# Fitting a minibinder to a phage head closure protein

Our target is a phage head closure protein from Paracoccus, and the sequence we work with may be a single domain of it. The site is a short helix and its flanking loops, where two aromatic rings sit among polar and acidic side chains. Every structure you will hear about, and every effect on binding, is a computer prediction, with no measurement behind it.

Here is the target: MIRSGDLSKLVVFLAPFKETDANGKRIQRYEQRFSDWAHVRPLRGGEAVMQSRLASKGPAIVTIIFSAEGFQITSEWRVDIDGRVYDLKEDPREAQGGAVLEMLVERVG

And here is the starting binder, 69 residues long: SEEEFKKELRERFKELMKEHNVKSKEELREVLQEFLEEYEFKKLTPEEKEIVHLVAREMVMEYLKEQAQ

The two are predicted to dock like this:
């Protein structure tokens, strides 16, 4: 169970938007939508090994308290943790009876 | 009053849910985005903004609870 003291990392949530670059190409960019305190659990051992091509990308589980802002997060969003940008692998899941949102992330690049 | 404001907010959220014909989380996110943007345009006090977000959270959680039954 996640307790409030476990929410020790400030995570910046980055929402996607589309724009057109100088060459007329449609590109997806990101802007900060909100920040929240989160629990960040790095995935190690068997979980990382089974996703071996992702092992160098630092997969982790990010957990925040359920909120209206958090509910808007989808798999197209990114997060910034300690200055490093991560992709979501899927939409966040409600967990702990709806008290929290959990999301699997991996480092971009 | 705060209770009248909450009632107004709940009624508006329900109207948006009907307009979007909400049947999934995706449509509910659309409603939530429109709802929050609508009230962001208004000049609300910080306390009133907190109430907007609280009501939005309650409406979303209530929908999800009903869908789980």
């Amino acid at each position: 169970m996640i307790r409030s003291g476990d929410l020790s990392k400030l995570v910046v949530f980055l929402a996607p938007f589309k724009e057109t670059d100088a060459n007329g190409k449609r590109i997806q960019r990101y802007e900060q939508r909100f920040s929240d305190w989160a629990h960040v659990r790095p995935l190690r051992g068997g979980e990382a090994v089974m996703q071996s091509r992702l092992a160098s990308k630092g997969p982790a589980i990010v957990t925040i308290i359920f909120s209206a802002e958090g509910f808007q997060i989808t798999s197209e969003w990114r997060v910034d943790i300690d200055g490093r940008v991560y992709d979501l692998k899927e939409d966040p899941r409600e967990a702990q009876g709806g008290a929290v949102l959990e999301m699997l992330v991996e480092r971009v690049g | 009053s705060e209770e009248e404001f909450k009632k107004e907010l709940r009624e508006r959220f329900k109207e948006l849910m009907k307009e979007h014909n909400v049947k999934s989380k995706e449509e509910l996110r659309e409603v939530l985005q429109e709802f929050l943007e609508e009230y962001e345009f208004k000049k609300l006090t910080p306390e009133e903004k907190e109430i907007v977000h609280l009501v939005a959270r309650e409406m979303v959680m209530e929908y999800l609870k009903e869908q789980a039954q």

The binder meets the site with its second and third helices. From helix 2, K25, L28, R29 and L32 gather around the target's F71. K25 also forms a salt bridge with the target's E94, and R29 hydrogen-bonds to the backbone of F71. From helix 3, R57, V60, M61 and L64 lie against the target's F66, while H53 hydrogen-bonds to its E69.

Each design is made from the best one so far, which I call the incumbent, and is compared with it.

## Around the target's short helix

We begin with L36->F and A56->S, and the design comes out far behind in the prediction. In the incumbent, the binder's L36 only grazes the target's Q72, and its A56 only grazes A68. With a ring at one position and a hydroxyl at the other, there is no reliable bound structure. Those light contacts don't explain so large a loss, and either mutation could be responsible.

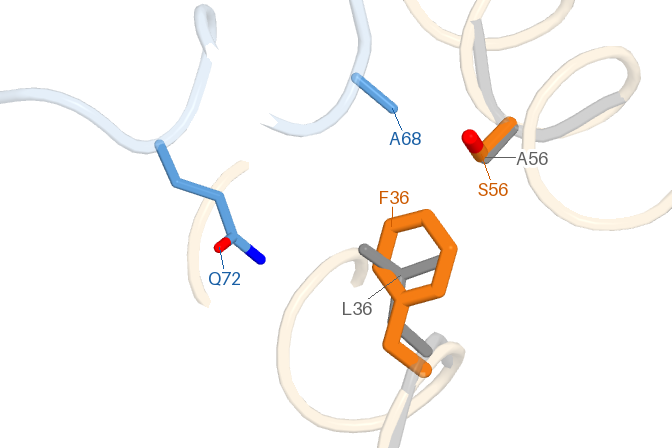
L36->F and A56->S laid onto the incumbent's pose near the target's A68 and Q72, with old side chains in gray, new ones in orange and target residues in blue. Only one of the repeated predictions is pictured each time, with dashes for its possible hydrogen bonds; the text goes by what most predictions agree on, which may be fewer bonds.

Next come K25->V and R29->Y on helix 2, and predicted affinity decreases sharply. Both original side chains do double duty, laying their carbon chains against the target's F71 while their charged tips are free for polar bonds. Valine cannot make the salt bridge to E94, and tyrosine is a poor geometric substitute for arginine. Either change may be why the binder can no longer be placed with confidence.

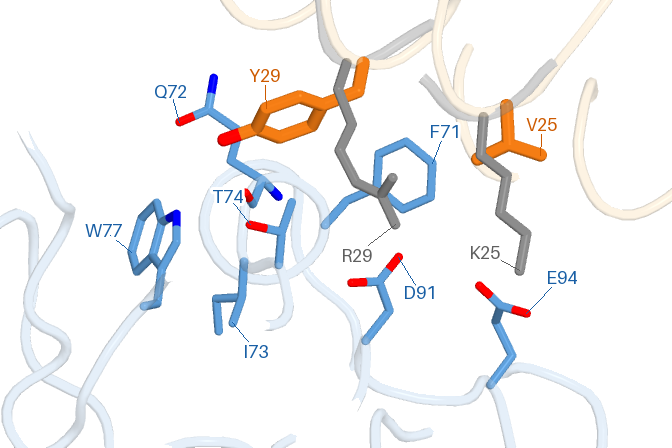
K25->V and R29->Y overlaid on the incumbent's pose, with target residues including F71, Q72, T74 and E94.

On helix 3, R57->M with M61->I makes the modelled interaction much weaker. The binder's R57 lies along the target's F66 and S67, and M61 also rests on F66. Both replacements are hydrophobic, yet no dependable pose emerges. Perhaps this ring needs particular shapes against it, though we cannot separate the lost arginine from the added branch.

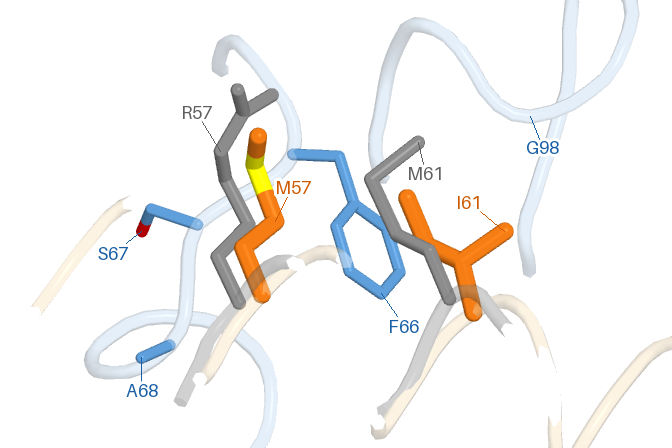
R57->M and M61->I beside the target's F66, S67, A68 and G98.

## The side chains flanking F66 and F71

Now take K25->R with M61->L, which comes out behind in the prediction. Arginine keeps both of lysine's roles, touching the target's F71 and pairing with E94. Leucine stays on F66 and also reaches the target's G98. The chemistry is preserved and so is a pose, but these contacts offer no clear reason for the decline.

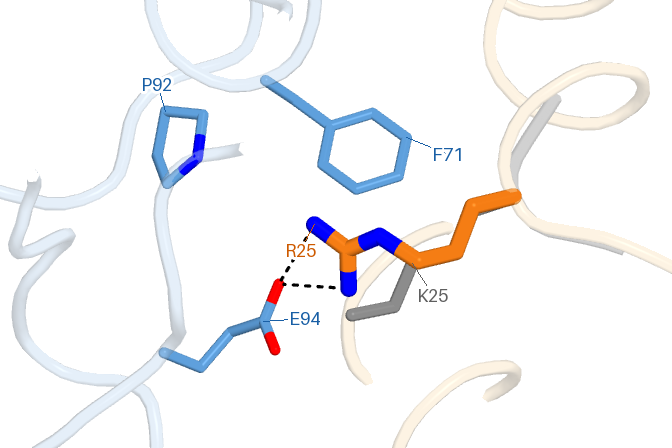
K25->R with the target's F71, P92 and E94.

With M61->Q alone, predicted affinity falls a long way. Glutamine is about as long as methionine, but it brings a polar amide to where a nonpolar side chain covered the target's F66, and the pose becomes uncertain. I infer that this spot wants a hydrophobic partner.

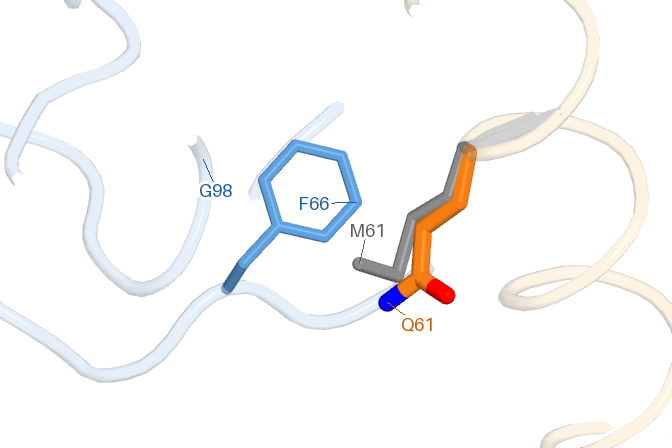
M61->Q superimposed on the incumbent's pose, near the target's F66 and G98.

Pair K25->R with L32->F, and the modelled interaction gets far weaker. The binder's L32 nestles among the target's A68, F71 and Q72, and with a ring there we get no trustworthy complex. We have seen R25 in an intact pose, so crowding by phenylalanine is the likelier cause, although it is not tested alone.

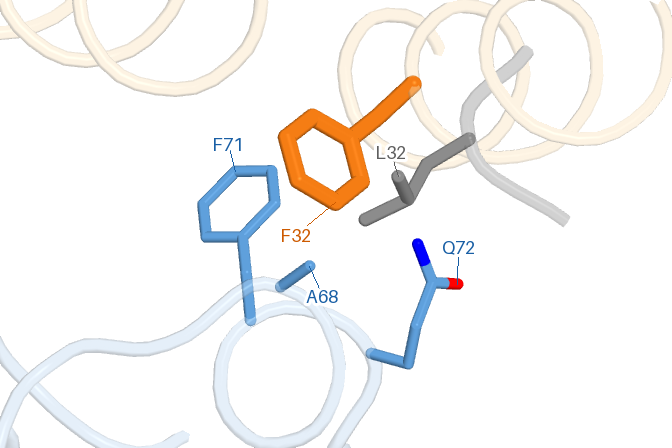
L32->F among the target's A68, F71 and Q72.

A56->M, by itself, leaves the design well behind in the prediction. You might expect a longer side chain to improve on alanine's faint touch with the target's A68. Instead, the binder finds no convincing placement. There is probably little spare room here, either against the target or between the binder's own helices.

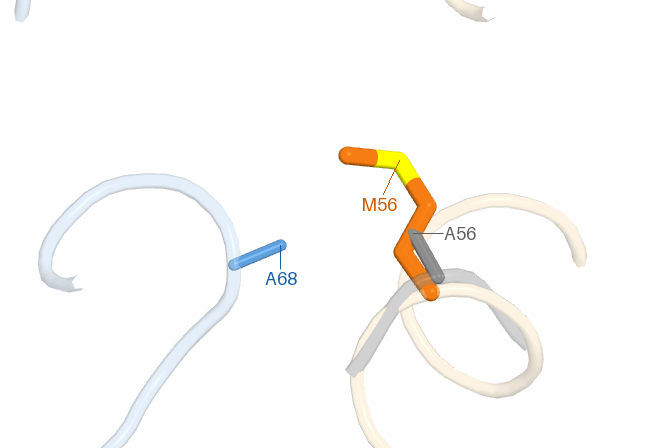
A56->M placed on the incumbent's pose, next to the target's A68.

Another single mutation, K25->Y, brings a large decrease in predicted affinity. Tyrosine could in principle lie against the target's F71, but it has no positive charge for E94, and no well-defined pose results. That suggests position 25 needs a flexible, basic side chain.

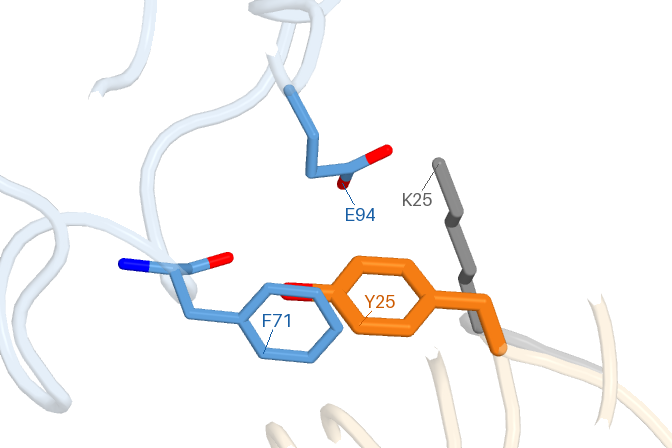
K25->Y overlaid on the incumbent's pose, with the target's F71 and E94.

For L32->I together with L64->V, the modelled interaction is much weaker. Both leucines touch the target's F71, and L64 also covers F66. The replacements branch close to the backbone, and valine shortens the reach, so the packing may be disturbed from both helices at once. With no reliable structure, we cannot say which mutation matters more.

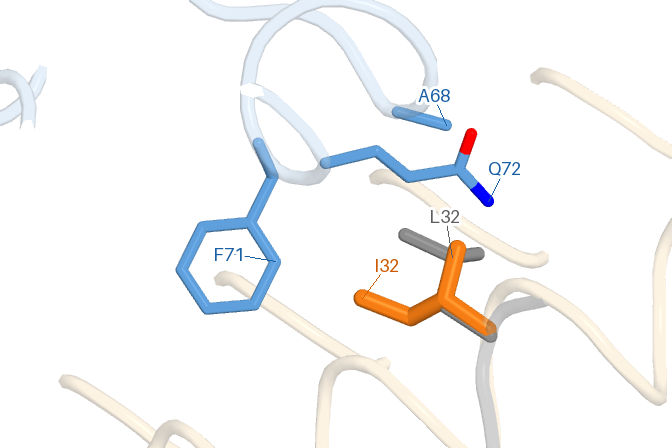
L32->I superimposed on the incumbent's pose, by the target's A68, F71 and Q72.

## Between the two rings, and toward E94

Now V60->I, and predicted affinity increases. The binder's V60 touches both F66 and F71 on the target, and isoleucine keeps the same partners. It retains valine's branched shape and adds one carbon, which plausibly fills the space by the rings more snugly. This design becomes the incumbent, and I60 is carried forward.

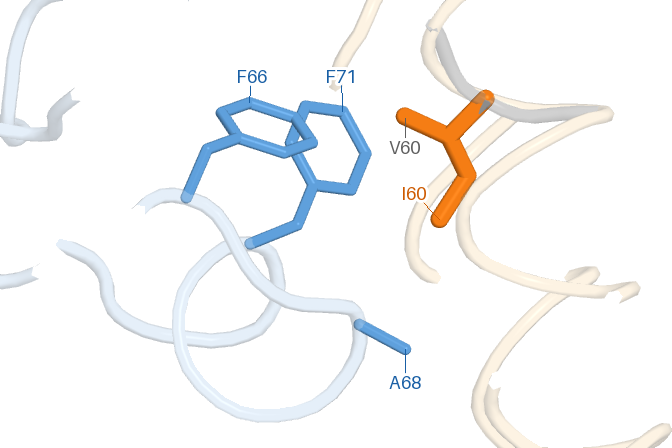
V60->I with the target's F66, A68 and F71.

On that background, K25->R with Q33->T comes out behind in the prediction. R25 still meets the target's F71 and E94, and threonine merely brushes Q72, as glutamine did. Elsewhere, the binder's L64 loses a contact it has with E94 in the incumbent. That may contribute, but the mutated positions themselves show no obvious fault.

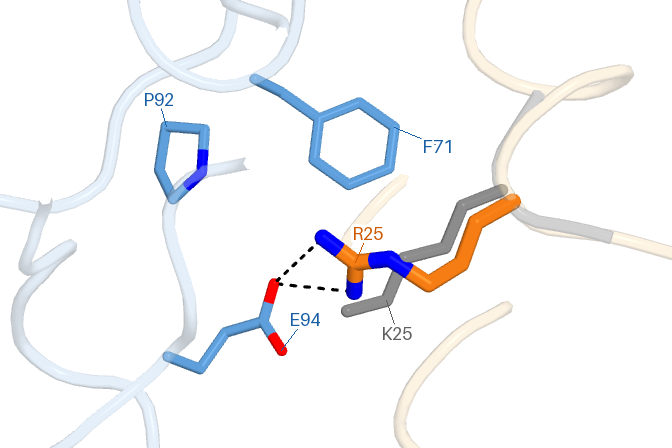
K25->R near the target's F71, P92 and E94.

With A56->L and M61->K, the modelled interaction weakens drastically. Leucine adds bulk where alanine skims the target's A68, and lysine brings a charge to the contact with F66. No credible pose survives. Each mutation echoes an earlier single change, bulk at 56 and polarity at 61, so either might be enough.

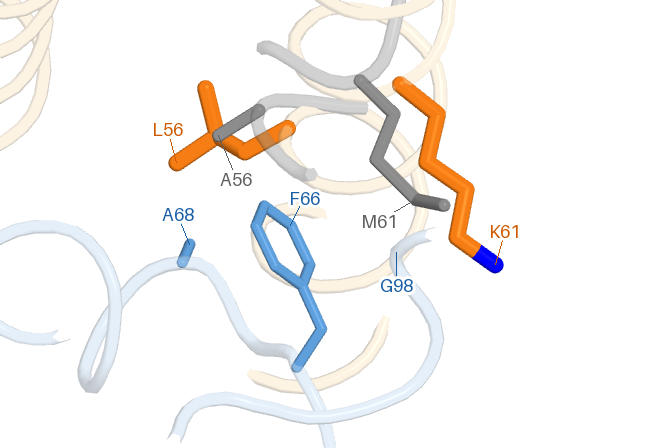
A56->L and M61->K with the target's F66, A68 and G98.

What about K25->R on its own? Predicted affinity decreases. Arginine holds on to the target's F71 and E94, and the binder's R29 even gains a salt bridge with the target's D91. The contacts don't account for the loss, and they remind us that an extra salt bridge need not improve a design.

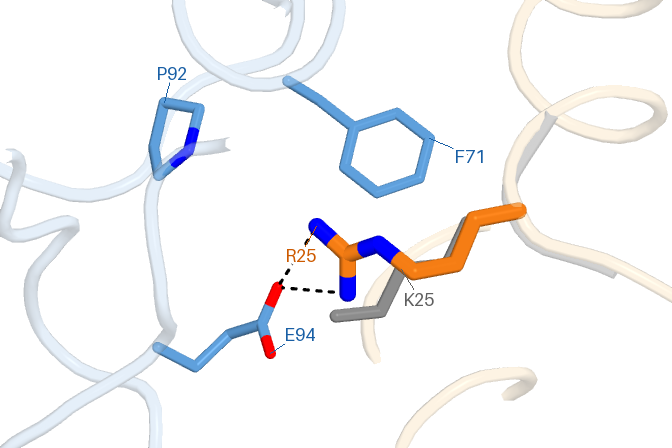
K25->R, the sole mutation, beside the target's F71, P92 and E94.

Combine K25->R with L32->V, and the design comes out ahead in the prediction. R25 keeps its salt bridge with the target's E94 but leaves F71. The smaller V32 retains F71 and Q72 while giving up A68. The bridge from R29 to D91 appears again, so it is not what sets this design apart.

Because K25->R alone falls behind, the gain points to valine, at least alongside R25 and I60. Perhaps trimming this side chain lets the helix settle more comfortably against the target. Both mutations pass into the new incumbent.

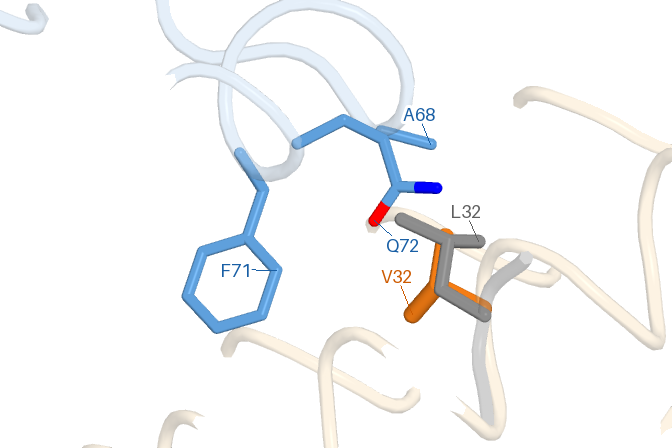
L32->V against the target's A68, F71 and Q72.

## Helix 2 and the polar rim

Further along helix 2, Q33->T with E37->D makes the modelled interaction stronger. The binder's T33 now hydrogen-bonds to the target's Q72, which glutamine hardly reached. D37 forms a salt bridge with the target's R33, where glutamate had no steady partner. The binder's L36 also settles onto A68 and E69. In exchange, R29 lets go of D91, V32 of Q72, and L64 of E94.

Shorter side chains may allow this part of the helix to sit closer. But threonine made no such bond in its earlier design, and D37 is never tested alone, so the credit goes to the pair. Both are kept, and this is now the incumbent.

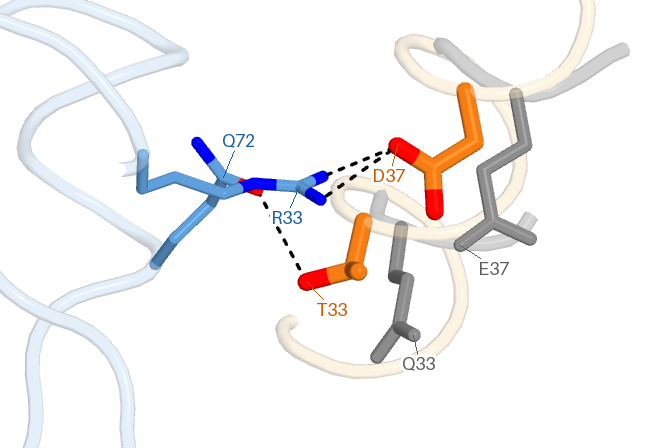
Q33->T and E37->D with the target's R33 and Q72.

With R29->G, predicted affinity drops steeply. The binder's arginine hydrogen-bonds to the backbone of the target's F71 and lies across F71, Q72 and T74. Glycine has no side chain for any of this, and it tends to loosen helices. The binder adopts a different pose, with a backbone-to-backbone hydrogen bond between G29 and the target's A68. R29 therefore seems to help fix the original orientation.

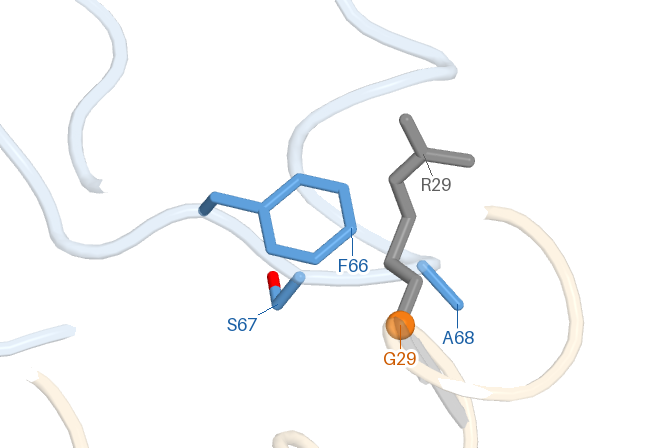
R29->G, with the old binder laid onto the new pose, near the target's F66, S67 and A68.

## The interface as a whole

The best design overall carries K25->R, L32->V, Q33->T, E37->D and V60->I. It comes out far ahead of the start in the prediction, and its interface is modelled with confidence.

Here is its sequence: SEEEFKKELRERFKELMKEHNVKSREELREVVTEFLDEYEFKKLTPEEKEIVHLVAREMIMEYLKEQAQ

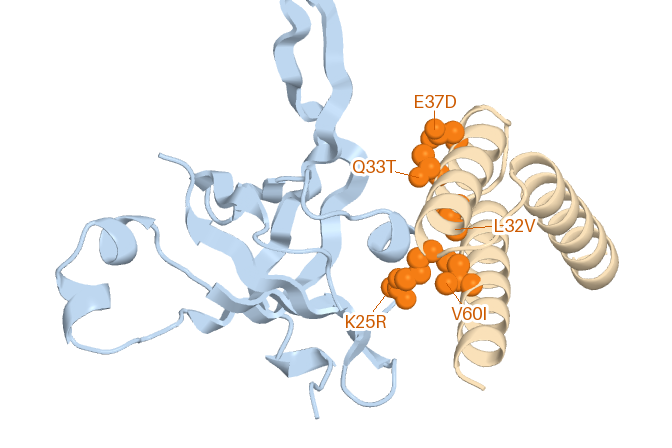
The whole final complex, with the target in pale blue, the binder in pale orange and the side chains that differ from the start as orange spheres.

So what does this target want? The predictions favor closely fitted aliphatic side chains on its F66 and F71. In the final model, the binder's I60 spans both rings and A68, L28 and a compact V32 meet F71, and M61 and L64 cover F66. L36 extends the packing to A68, E69 and Q72, while H53 rests on E69.

Around that core, they favor well-placed polar groups. The binder's R29 and R57 hydrogen-bond to the backbones of the target's F71 and F66, respectively, while lying along the rings. Position 25 suits a basic residue facing E94, though arginine comes out ahead only in company with V32. The short pair T33 and D37 engages the target's Q72 and R33.

The predictions argue against enlarging the binder's A56, making position 61 polar, putting tyrosine at 25 or stripping away the side chain of R29. Rings at 32 and 36 are also suspect, though they appear only in paired mutations. What the predictions reward here is a small adjustment of size that keeps hydrophobic contacts hydrophobic and charges intact.